# An antibody Fv against a Euzebya amino acid permease-associated region

Target sequence: MPRYLVVANLTLGGEHLLEVLRERAEDPEARFHVLAPTSAAPDGFHMHDEEEATIDAHRRLKESMRRFGELGVKEVTGELGSSRPNDAIGDVIRANSHDTFDEIILSTLPAGPSKWIAMDLPRRVERSHGIPVTHLEAPKS

Starting Fv: VH: EVQLQQSGVELVRAGSSVKMSCKASGYTFTDFLINWVKQRPGQGLEWIGYNDFKDNIRAYNEKFKGKTTLTVDKSSSTAYMQLRSLTSEDSAVYFCARSLGGDLIGVMNYWGQGTTLTVSS VL: DIQMTQIPSSLSASLGDRVSISCRASQDVSDSVNWYQQKPDGTIKLLIYFASNLQSGVPSRFSGSGSGTDYSLTISNLEQEDIATYFCQQSYYYPFTFGGGTKLEIK

The predicted pose of the binder on its target:
């Protein structure tokens, strides 16, 4: 059963991400685990004083998970985690050592505003964990 | 009649792991969240995280990232918290607490009795 | 993280007194402030949620008020059973955070 780690923040609601997940959901045994930071900041990095209301972060993740579940996959689970995406991804992988991920789908803002791209996050994640990474950039608005 | 029964006193060596339990009764377990809260001797309370069984969402305090894993056995209405790489700083009483969802997501309306963890060197 | 500053840290009062405990958030928490009682045996229960709502089964001599950054818990007609430590907590931002506590003694 293929298991996918979906990593996103502001792009969780994007149609480009949903389209890729729809392709993966052609296998009804697919399972998604969605990792989002606790903040709405564009790239997962936060200023010391920048915070998001609890209900807004939870609601955003819940709504995205509902849409992903409508694709007909076996399971969708979610996690609100660290604002530091590489650390958060490592923690999730470590916590799931007995039920590992087959692919990481990393959804980011476009290269200009995305601090995740500026830090070369997709390449670092793949090298650190040995799991294939599919990197999706949101369309420029 | 809501009850949260926590596992008993734990005495463990530094560097090991421990897994604590919180067994719920008197309500529909999967409709609510279980939070975990740490209280060190003579100190206040620290929120660790929650597991939302209805929405299948977990949340962690960043301070406890990498230290803590929250799991569940829905068939036995039992929530678990695992702490790893234990040090003396982890010696504390750990509470589980039920909360509602929505606007009241962090309102902890029923508490377990606490599990006392002592970490020896 | 939102800091919850709770004053006083300890309080001594007589039976029948009215007392108030102050809790200040480091920024606006939109009434998402809850109050807990920890009895000497260590057991904890919710008293007040969302600034002013009384939890079921809690005596009406407990009340909460406040908005924005400033919140308070008031206990009227103190009784012996009110000997406890009281904590405020905000639940508007992650992580949820607690005040340092107020230990209440009856003299």
């Amino acid at each position: 059963m293929p298991r996918y780690l979906v990593v996103a923040n502001l792009t969780l609601g994007g149609e480009h991400l949903l389209e890729v997940l729809r392709e993966r959901a052609e296998d009804p045994e697919a399972r998604f685990h969605v990792l989002a930071p606790t903040s709405a900041a564009p790239d997962g990095f936060h200023m010391h004083d920048e915070e998001e209301a609890t209900i807004d972060a939870h609601r955003r993740l819940k709504e995205s998970m509902r849409r992903f579940g409508e694709l007909g996959v076996k399971e969708v689970t979610g996690e609100l985690g660290s604002s530091r995406p590489n650390d958060a991804i490592g923690d999730v992988i470590r916590a799931n050592s007995h039920d590992t991920f087959d692919e990481i789908i990393l959804s980011t803002l476009p290269a200009g505003p995305s601090k995740w791209i500026a830090m070369d996050l997709p390449r670092r994640v793949e090298r650190s964990h040995g799991i294939p990474v599919t990197h999706l950039e949101a369309p420029k608005s | 009649e809501v009850q949260l029964q926590q596992s008993g006193v734990e005495l463990v060596r530094a560097g090991s792991s421990v897994k604590m339990s919180c067994k719920a009764s008197g309500y529909t377990f999967t409709d609510f969240l279980i939070n975990w809260v740490k209280q060190r001797p003579g100190q206040g309370l620290e929120w660790i995280g929650y597991n939302d069984f209805k929405d299948n969402i977990r949340a962690y305090n960043e301070k406890f990232k990498g230290k803590t894993t929250l799991t569940v056995d829905k068939s036995s209405s039992t929530a678990y918290m695992q702490l790893r790489s234990l040090t003396s700083e982890d010696s504390a009483v750990y509470f589980c607490a039920r909360s509602l969802g929505g606007d009241l997501i962090g309102v902890m309306n029923y508490w377990g009795q606490g599990t006392t963890l002592t970490v020896s060197s | 993280d939102i800091q919850m500053t709770q004053i006083p840290s300890s309080l001594s009062a007589s039976l029948g007194d009215r007392v108030s405990i102050s809790c200040r958030a480091s920024q606006d928490v939109s009434d998402s402030v809850n109050w807990y009682q920890q009895k000497p045996d260590g057991t904890i229960k919710l008293l007040i949620y969302f600034a002013s709502n009384l939890q079921s089964g809690v005596p009406s001599r407990f009340s909460g008020s406040g908005s924005g950054t400033d919140y308070s818990l008031t206990i009227s007609n103190l009784e012996q059973e009110d000997i406890a430590t009281y904590f405020c907590q905000q639940s508007y931002y992650y992580p949820f955070t607690f005040g340092g506590g107020t230990k209440l003694e009856i003299k």

## The site

The target, an amino acid permease-associated region from Euzebya, presents a helix carrying Thr54, His58 and Lys62 beside a strand running from Val76 to Gly81. CDR-H2 of the heavy chain (HC) pairs with the strand's backbone and reaches across to the helix, which CDR-H3 also meets. CDR-L3 of the light chain (LC) covers target Glu51 to Thr54.

Binder residues carry an HC or LC prefix, and numbering is sequential along each chain. Each mutant is built on and compared with the template, the best design up to that point. Every structure and binding outcome described here comes from computation, not measurement.

## The loops facing the helix

HC D55E/I57L/R58H with LC F96M is predicted to be damaging. In the template, HC Asp55 forms a salt bridge with target Lys62, HC Ile57 sits between helix and strand, HC Arg58 pairs with the strand, and LC Phe96 covers target Thr54. The mutant has no reliable placement, and no single substitution can be blamed.

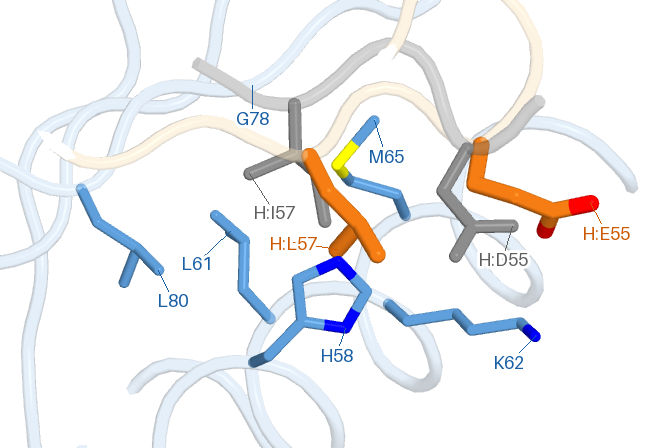
HC I57L/D55E overlaid on the template pose, with old side chains gray, new ones orange, and target residues, including His58, Lys62 and Leu80, blue. Only one of the repeated predictions is pictured each time, with dashes for its possible hydrogen bonds; the text goes by what most predictions agree on, which may be fewer bonds.

With HC N56T/D103I/I105Y and LC F96N, the modelled interaction gets weaker. The original side chains rest against target Thr77, Ile55, His58 and Thr54. Reshaping so much surface may spoil the fit, but the new pose is too uncertain to show where.

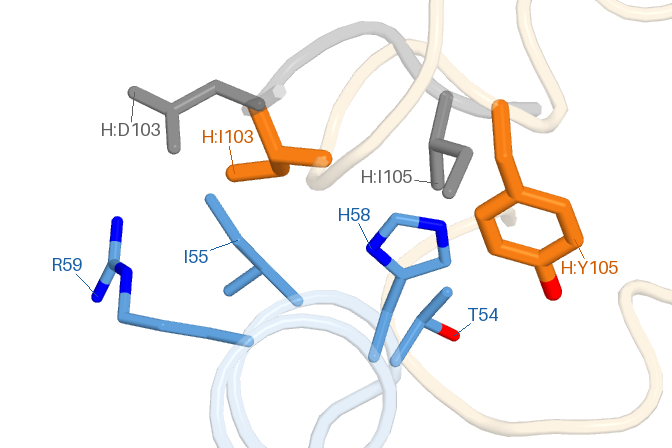
HC D103I/I105Y overlaid on the template pose, beside target Thr54, Ile55, His58 and Arg59.

HC D52F alone is predicted to be damaging. The aspartate hydrogen-bonds to target His58, which a phenyl ring cannot do. No dependable pose emerges, so lost polarity and added bulk both remain possible causes.

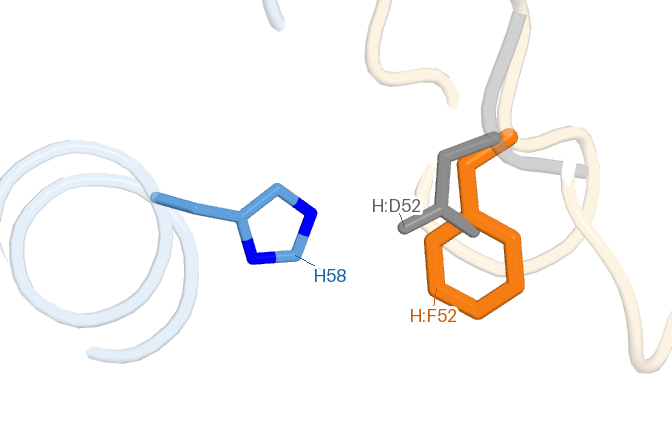
HC D52F overlaid on the template pose, beside target His58.

Combining HC D55N/M108F/N109D with LC Y92Q weakens the modelled interaction. It removes the charge that pairs with target Lys62 and the ring lying against target Ala53, while HC Met108 and Asn109 have no consistent contact to lose. The mutant's placement is unresolved.

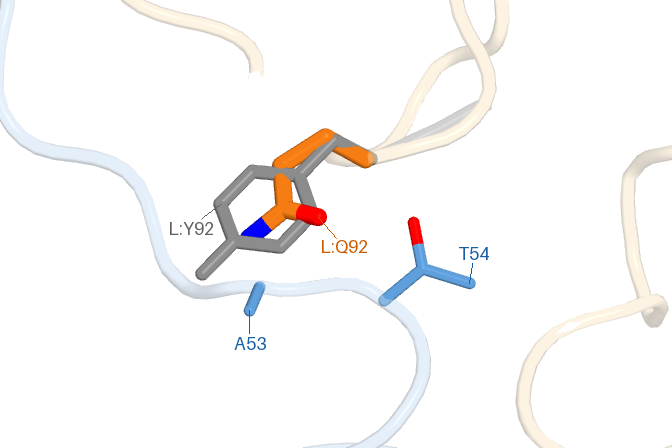
LC Y92Q overlaid on the template pose, beside target Ala53 and Thr54.

HC G102D is predicted to be strongly advantageous and becomes the template. This CDR-H3 glycine only grazes target Ile55, and the aspartate lightly reaches target Lys62 too. Attraction to the lysine is a plausible reason, although such slight contacts do not fully explain the gain.

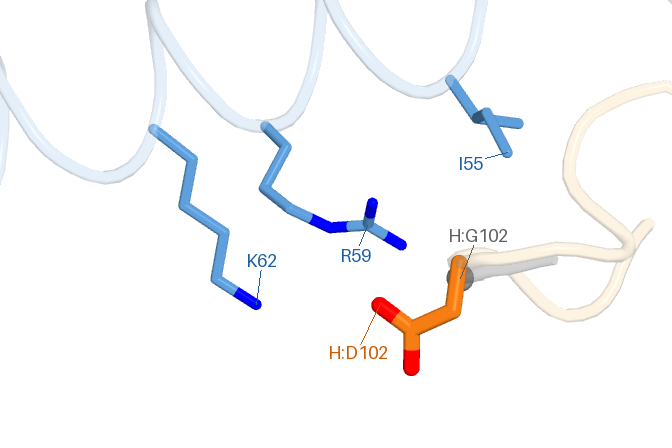
HC G102D with target Ile55, Arg59 and Lys62.

## The strand edge and neighbouring helix

With HC I57V, the modelled interaction gets much weaker. The isoleucine nestles among target His58, Leu61, Lys62, Met65, Gly78 and Leu80, whereas the valine mutant cannot be placed reliably. Valine is one carbon smaller and probably underfills this largely hydrophobic pocket.

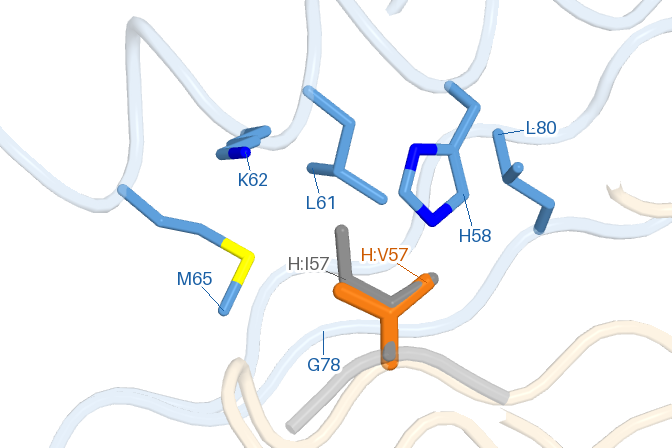
HC I57V overlaid on the template pose, near target Leu61, Met65 and Leu80.

LC F96K is predicted to be severely damaging. A ring resting on target Thr54 gives way to a flexible, charged chain, and the pose becomes uncertain. The cost of burying that charge is a likely explanation.

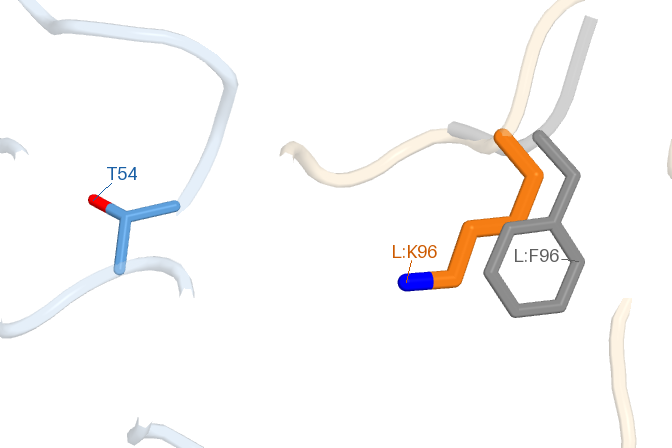
LC F96K with target Thr54.

HC N56V is predicted to be tolerated, and the template stays unchanged. Like asparagine, valine lies against target Thr77 and makes a backbone hydrogen bond with target Gly78, although some contacts elsewhere shift. The amide side chain therefore appears dispensable for strand pairing.

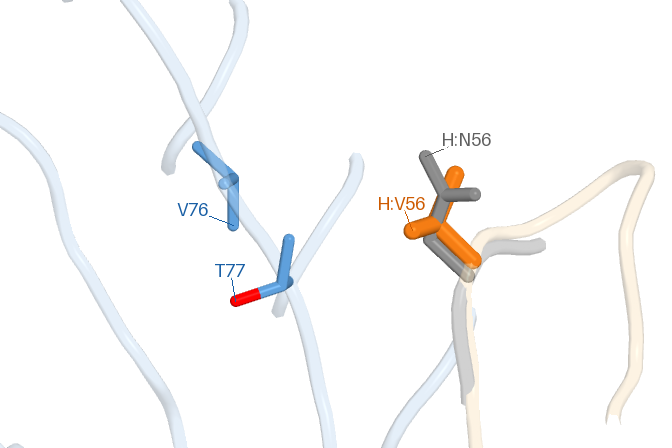
HC N56V with target Val76 and Thr77.

HC D52L makes the modelled interaction much weaker and leaves no trustworthy pose. Leucine resembles aspartate in shape but cannot hydrogen-bond to target His58. Together with the phenylalanine mutant, this suggests a need for polarity at this position.

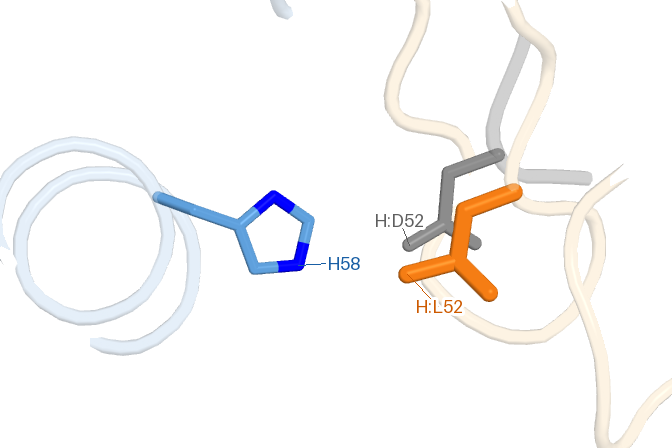
HC D52L with target His58.

HC Y50R/R58D with LC Y92R/Y94L is predicted to be highly damaging. It removes rings that contact target His58, Ala53, Thr54 and Leu80. It also reverses the charge of HC Arg58, which in this template forms a salt bridge with target Glu79. Lost packing and repulsion are both plausible, but the new arrangement is undetermined.

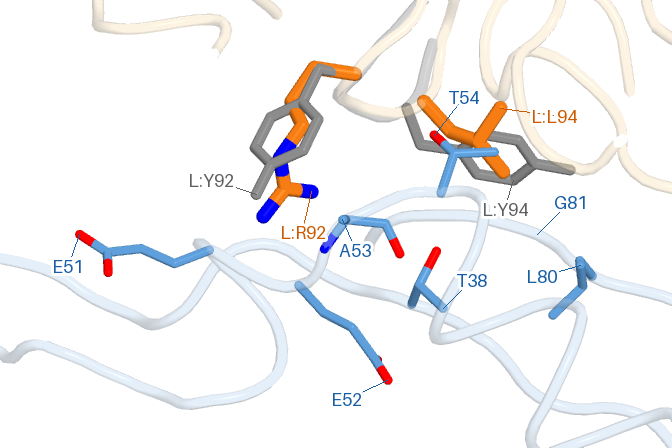
LC Y92R/Y94L overlaid on the template pose, near target Ala53, Thr54 and Leu80.

With HC L33F/R58I and LC Y92R/F96W, the modelled interaction gets stronger, and all four substitutions enter the template. HC Phe33 in CDR-H1 reaches target His58, where leucine has no steady contact, and LC Trp96 adds a hydrogen bond to target Thr54. HC Ile58 loses the salt bridge but keeps its backbone bonds, while LC Arg92 preserves the tyrosine's contacts. The new aromatic contacts may explain the gain, though neither is tested alone here.

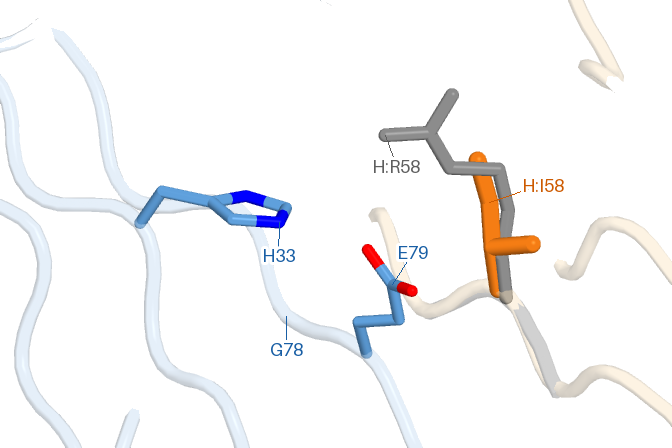
HC R58I with target His33, Gly78 and Glu79.

## CDR-H3 and the CDR-L3 contact at Thr54

HC L104K is predicted to be advantageous and is carried into the template. Neither side chain makes a consistent target contact. Elsewhere, HC Glu62 loses a hydrogen bond to target Ser82 and approaches the similarly charged target Asp87. These contacts do not explain the improvement.

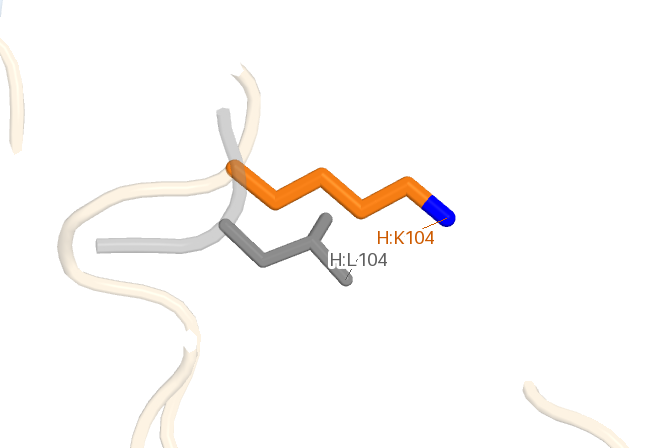
HC L104K, with no target residue near enough to draw.

For HC F33L/D103T with LC R92S/Y93H, the modelled interaction gets much weaker. HC Leu33 no longer reaches target His58, LC Ser92 loses target Ala53, and LC His93 loses target Glu52. HC Thr103 remains peripheral, while HC Ile105 loses its packing with target Thr54 and Ile55. Backbone bonds to target Thr54 persist, which points to reduced side-chain packing as the cost.

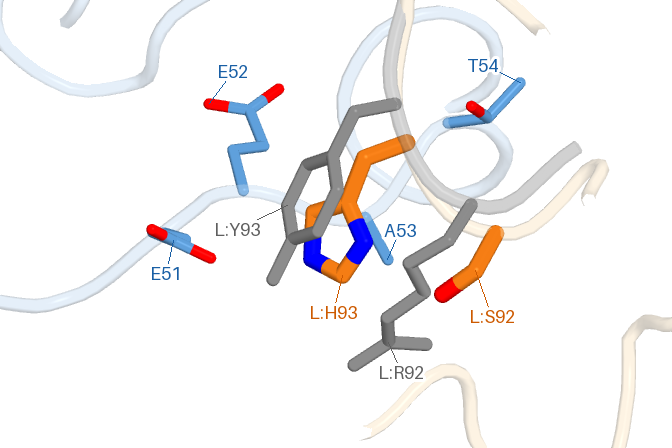
LC Y93H/R92S with target Glu51, Glu52, Ala53 and Thr54.

HC A59G/D102S with LC R92G/Y94L is predicted to be damaging. HC Asp102 forms a salt bridge with target Lys62 in the current template, and serine forfeits it. HC Gly59 only brushes target Leu80, and LC Gly92 gives up target Ala53. LC Leu94 still contacts target Thr54 and Leu80 and adds backbone hydrogen bonds, apparently without offsetting the losses.

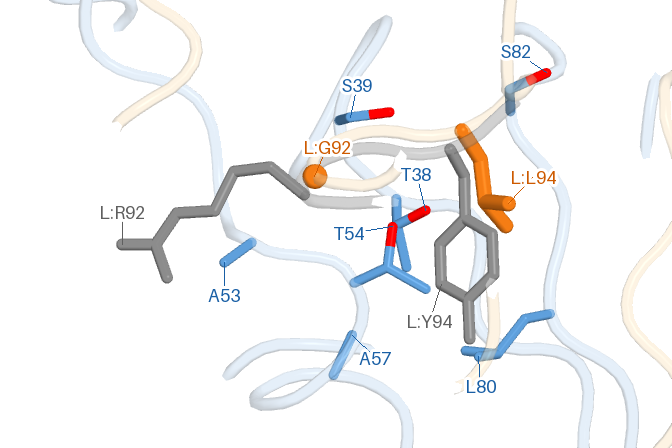
LC Y94L/R92G near target Ser39, Ala53, Thr54 and Leu80.

LC W96L leaves the modelled interaction about unchanged, and the template keeps tryptophan. Leucine loses the hydrogen bond to target Thr54 and scarcely meets that residue. The bond thus seems unnecessary, which cautions against crediting tryptophan for the earlier gain.

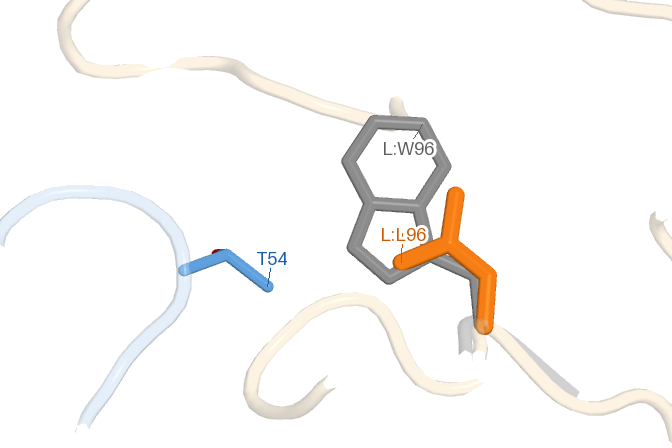
LC W96L with target Thr54.

## Between helix and strand

HC I58V/D102T with LC S91Q/Y94K is predicted to be strongly damaging. HC Val58 keeps its strand pairing, but HC Thr102 loses the salt bridge to target Lys62, and LC Gln91 loses the bond to target Thr54. LC Lys94 trades packing against target Thr54 and Leu80 for hydrogen bonds, and the backbone bond between HC Tyr60 and target Leu80 disappears. Any of these losses could contribute.

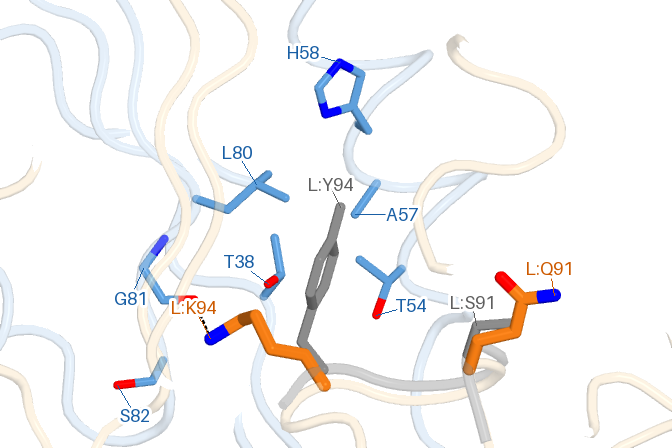
LC Y94K/S91Q near target Thr54, Leu80 and Gly81.

With HC F33A/I57W/A59S and LC S91D, the modelled interaction gets far weaker. The replaced residues contact target His58, Leu80, Thr54 and the pocket around Leu61 and Met65. Tryptophan may overfill that pocket and alanine may uncover the histidine, but without a reliable pose these are only inferences.

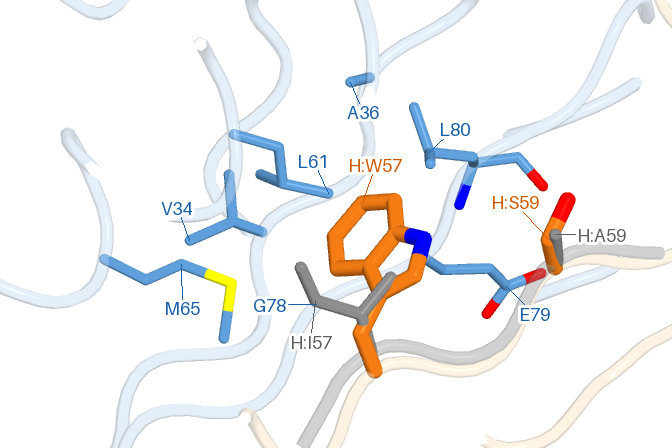
HC I57W/A59S overlaid on the template pose, near target Leu61, Met65 and Leu80.

## The whole interface

The best design carries HC L33F/R58I/G102D/L104K and LC Y92R/F96W. Its modelled interaction is much stronger than that of the starting Fv, and its interface is predicted with confidence.

Final Fv: VH: EVQLQQSGVELVRAGSSVKMSCKASGYTFTDFFINWVKQRPGQGLEWIGYNDFKDNIIAYNEKFKGKTTLTVDKSSSTAYMQLRSLTSEDSAVYFCARSLGDDKIGVMNYWGQGTTLTVSS VL: DIQMTQIPSSLSASLGDRVSISCRASQDVSDSVNWYQQKPDGTIKLLIYFASNLQSGVPSRFSGSGSGTDYSLTISNLEQEDIATYFCQQSRYYPWTFGGGTKLEIK

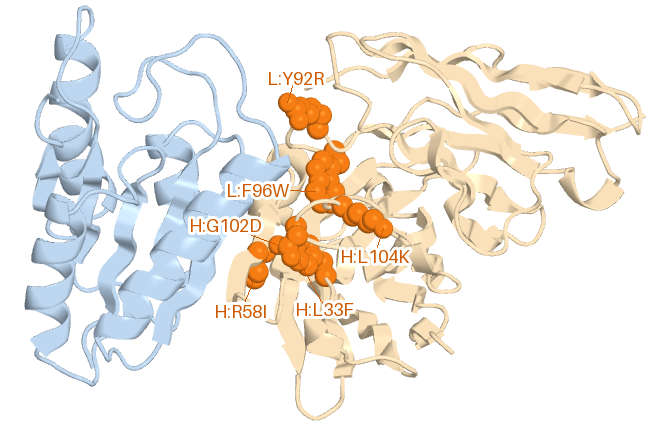
The final complex, with the target pale blue, the binder pale orange, and side chains that differ from the start as orange spheres.

Along the target strand, the predictions favor backbone pairing through HC positions 56, 58 and 60, with some side-chain freedom at the first two, and isoleucine at HC 57 to fill the adjoining pocket. On the helix, they favor HC Asp52 as a polar partner for target His58, with HC Phe33 and Tyr50 around it, and acidic residues at HC 55 and 102 facing target Lys62. Around target Thr54, the favored design keeps the backbone bonds from LC 91 and 92 and the packing from LC Tyr93, LC Tyr94 and HC Ile105. LC 96 accepts tryptophan or leucine, and lysine is favored at HC 104 for reasons that remain unclear.

The clearest things to avoid are valine at HC 57, hydrophobic residues at HC 52 and lysine at LC 96. Trimming the side chains at HC 33, HC 59 or LC 92, or replacing the CDR-L3 tyrosines at 93 and 94, also looks unfavorable, though that evidence comes only from combined substitutions.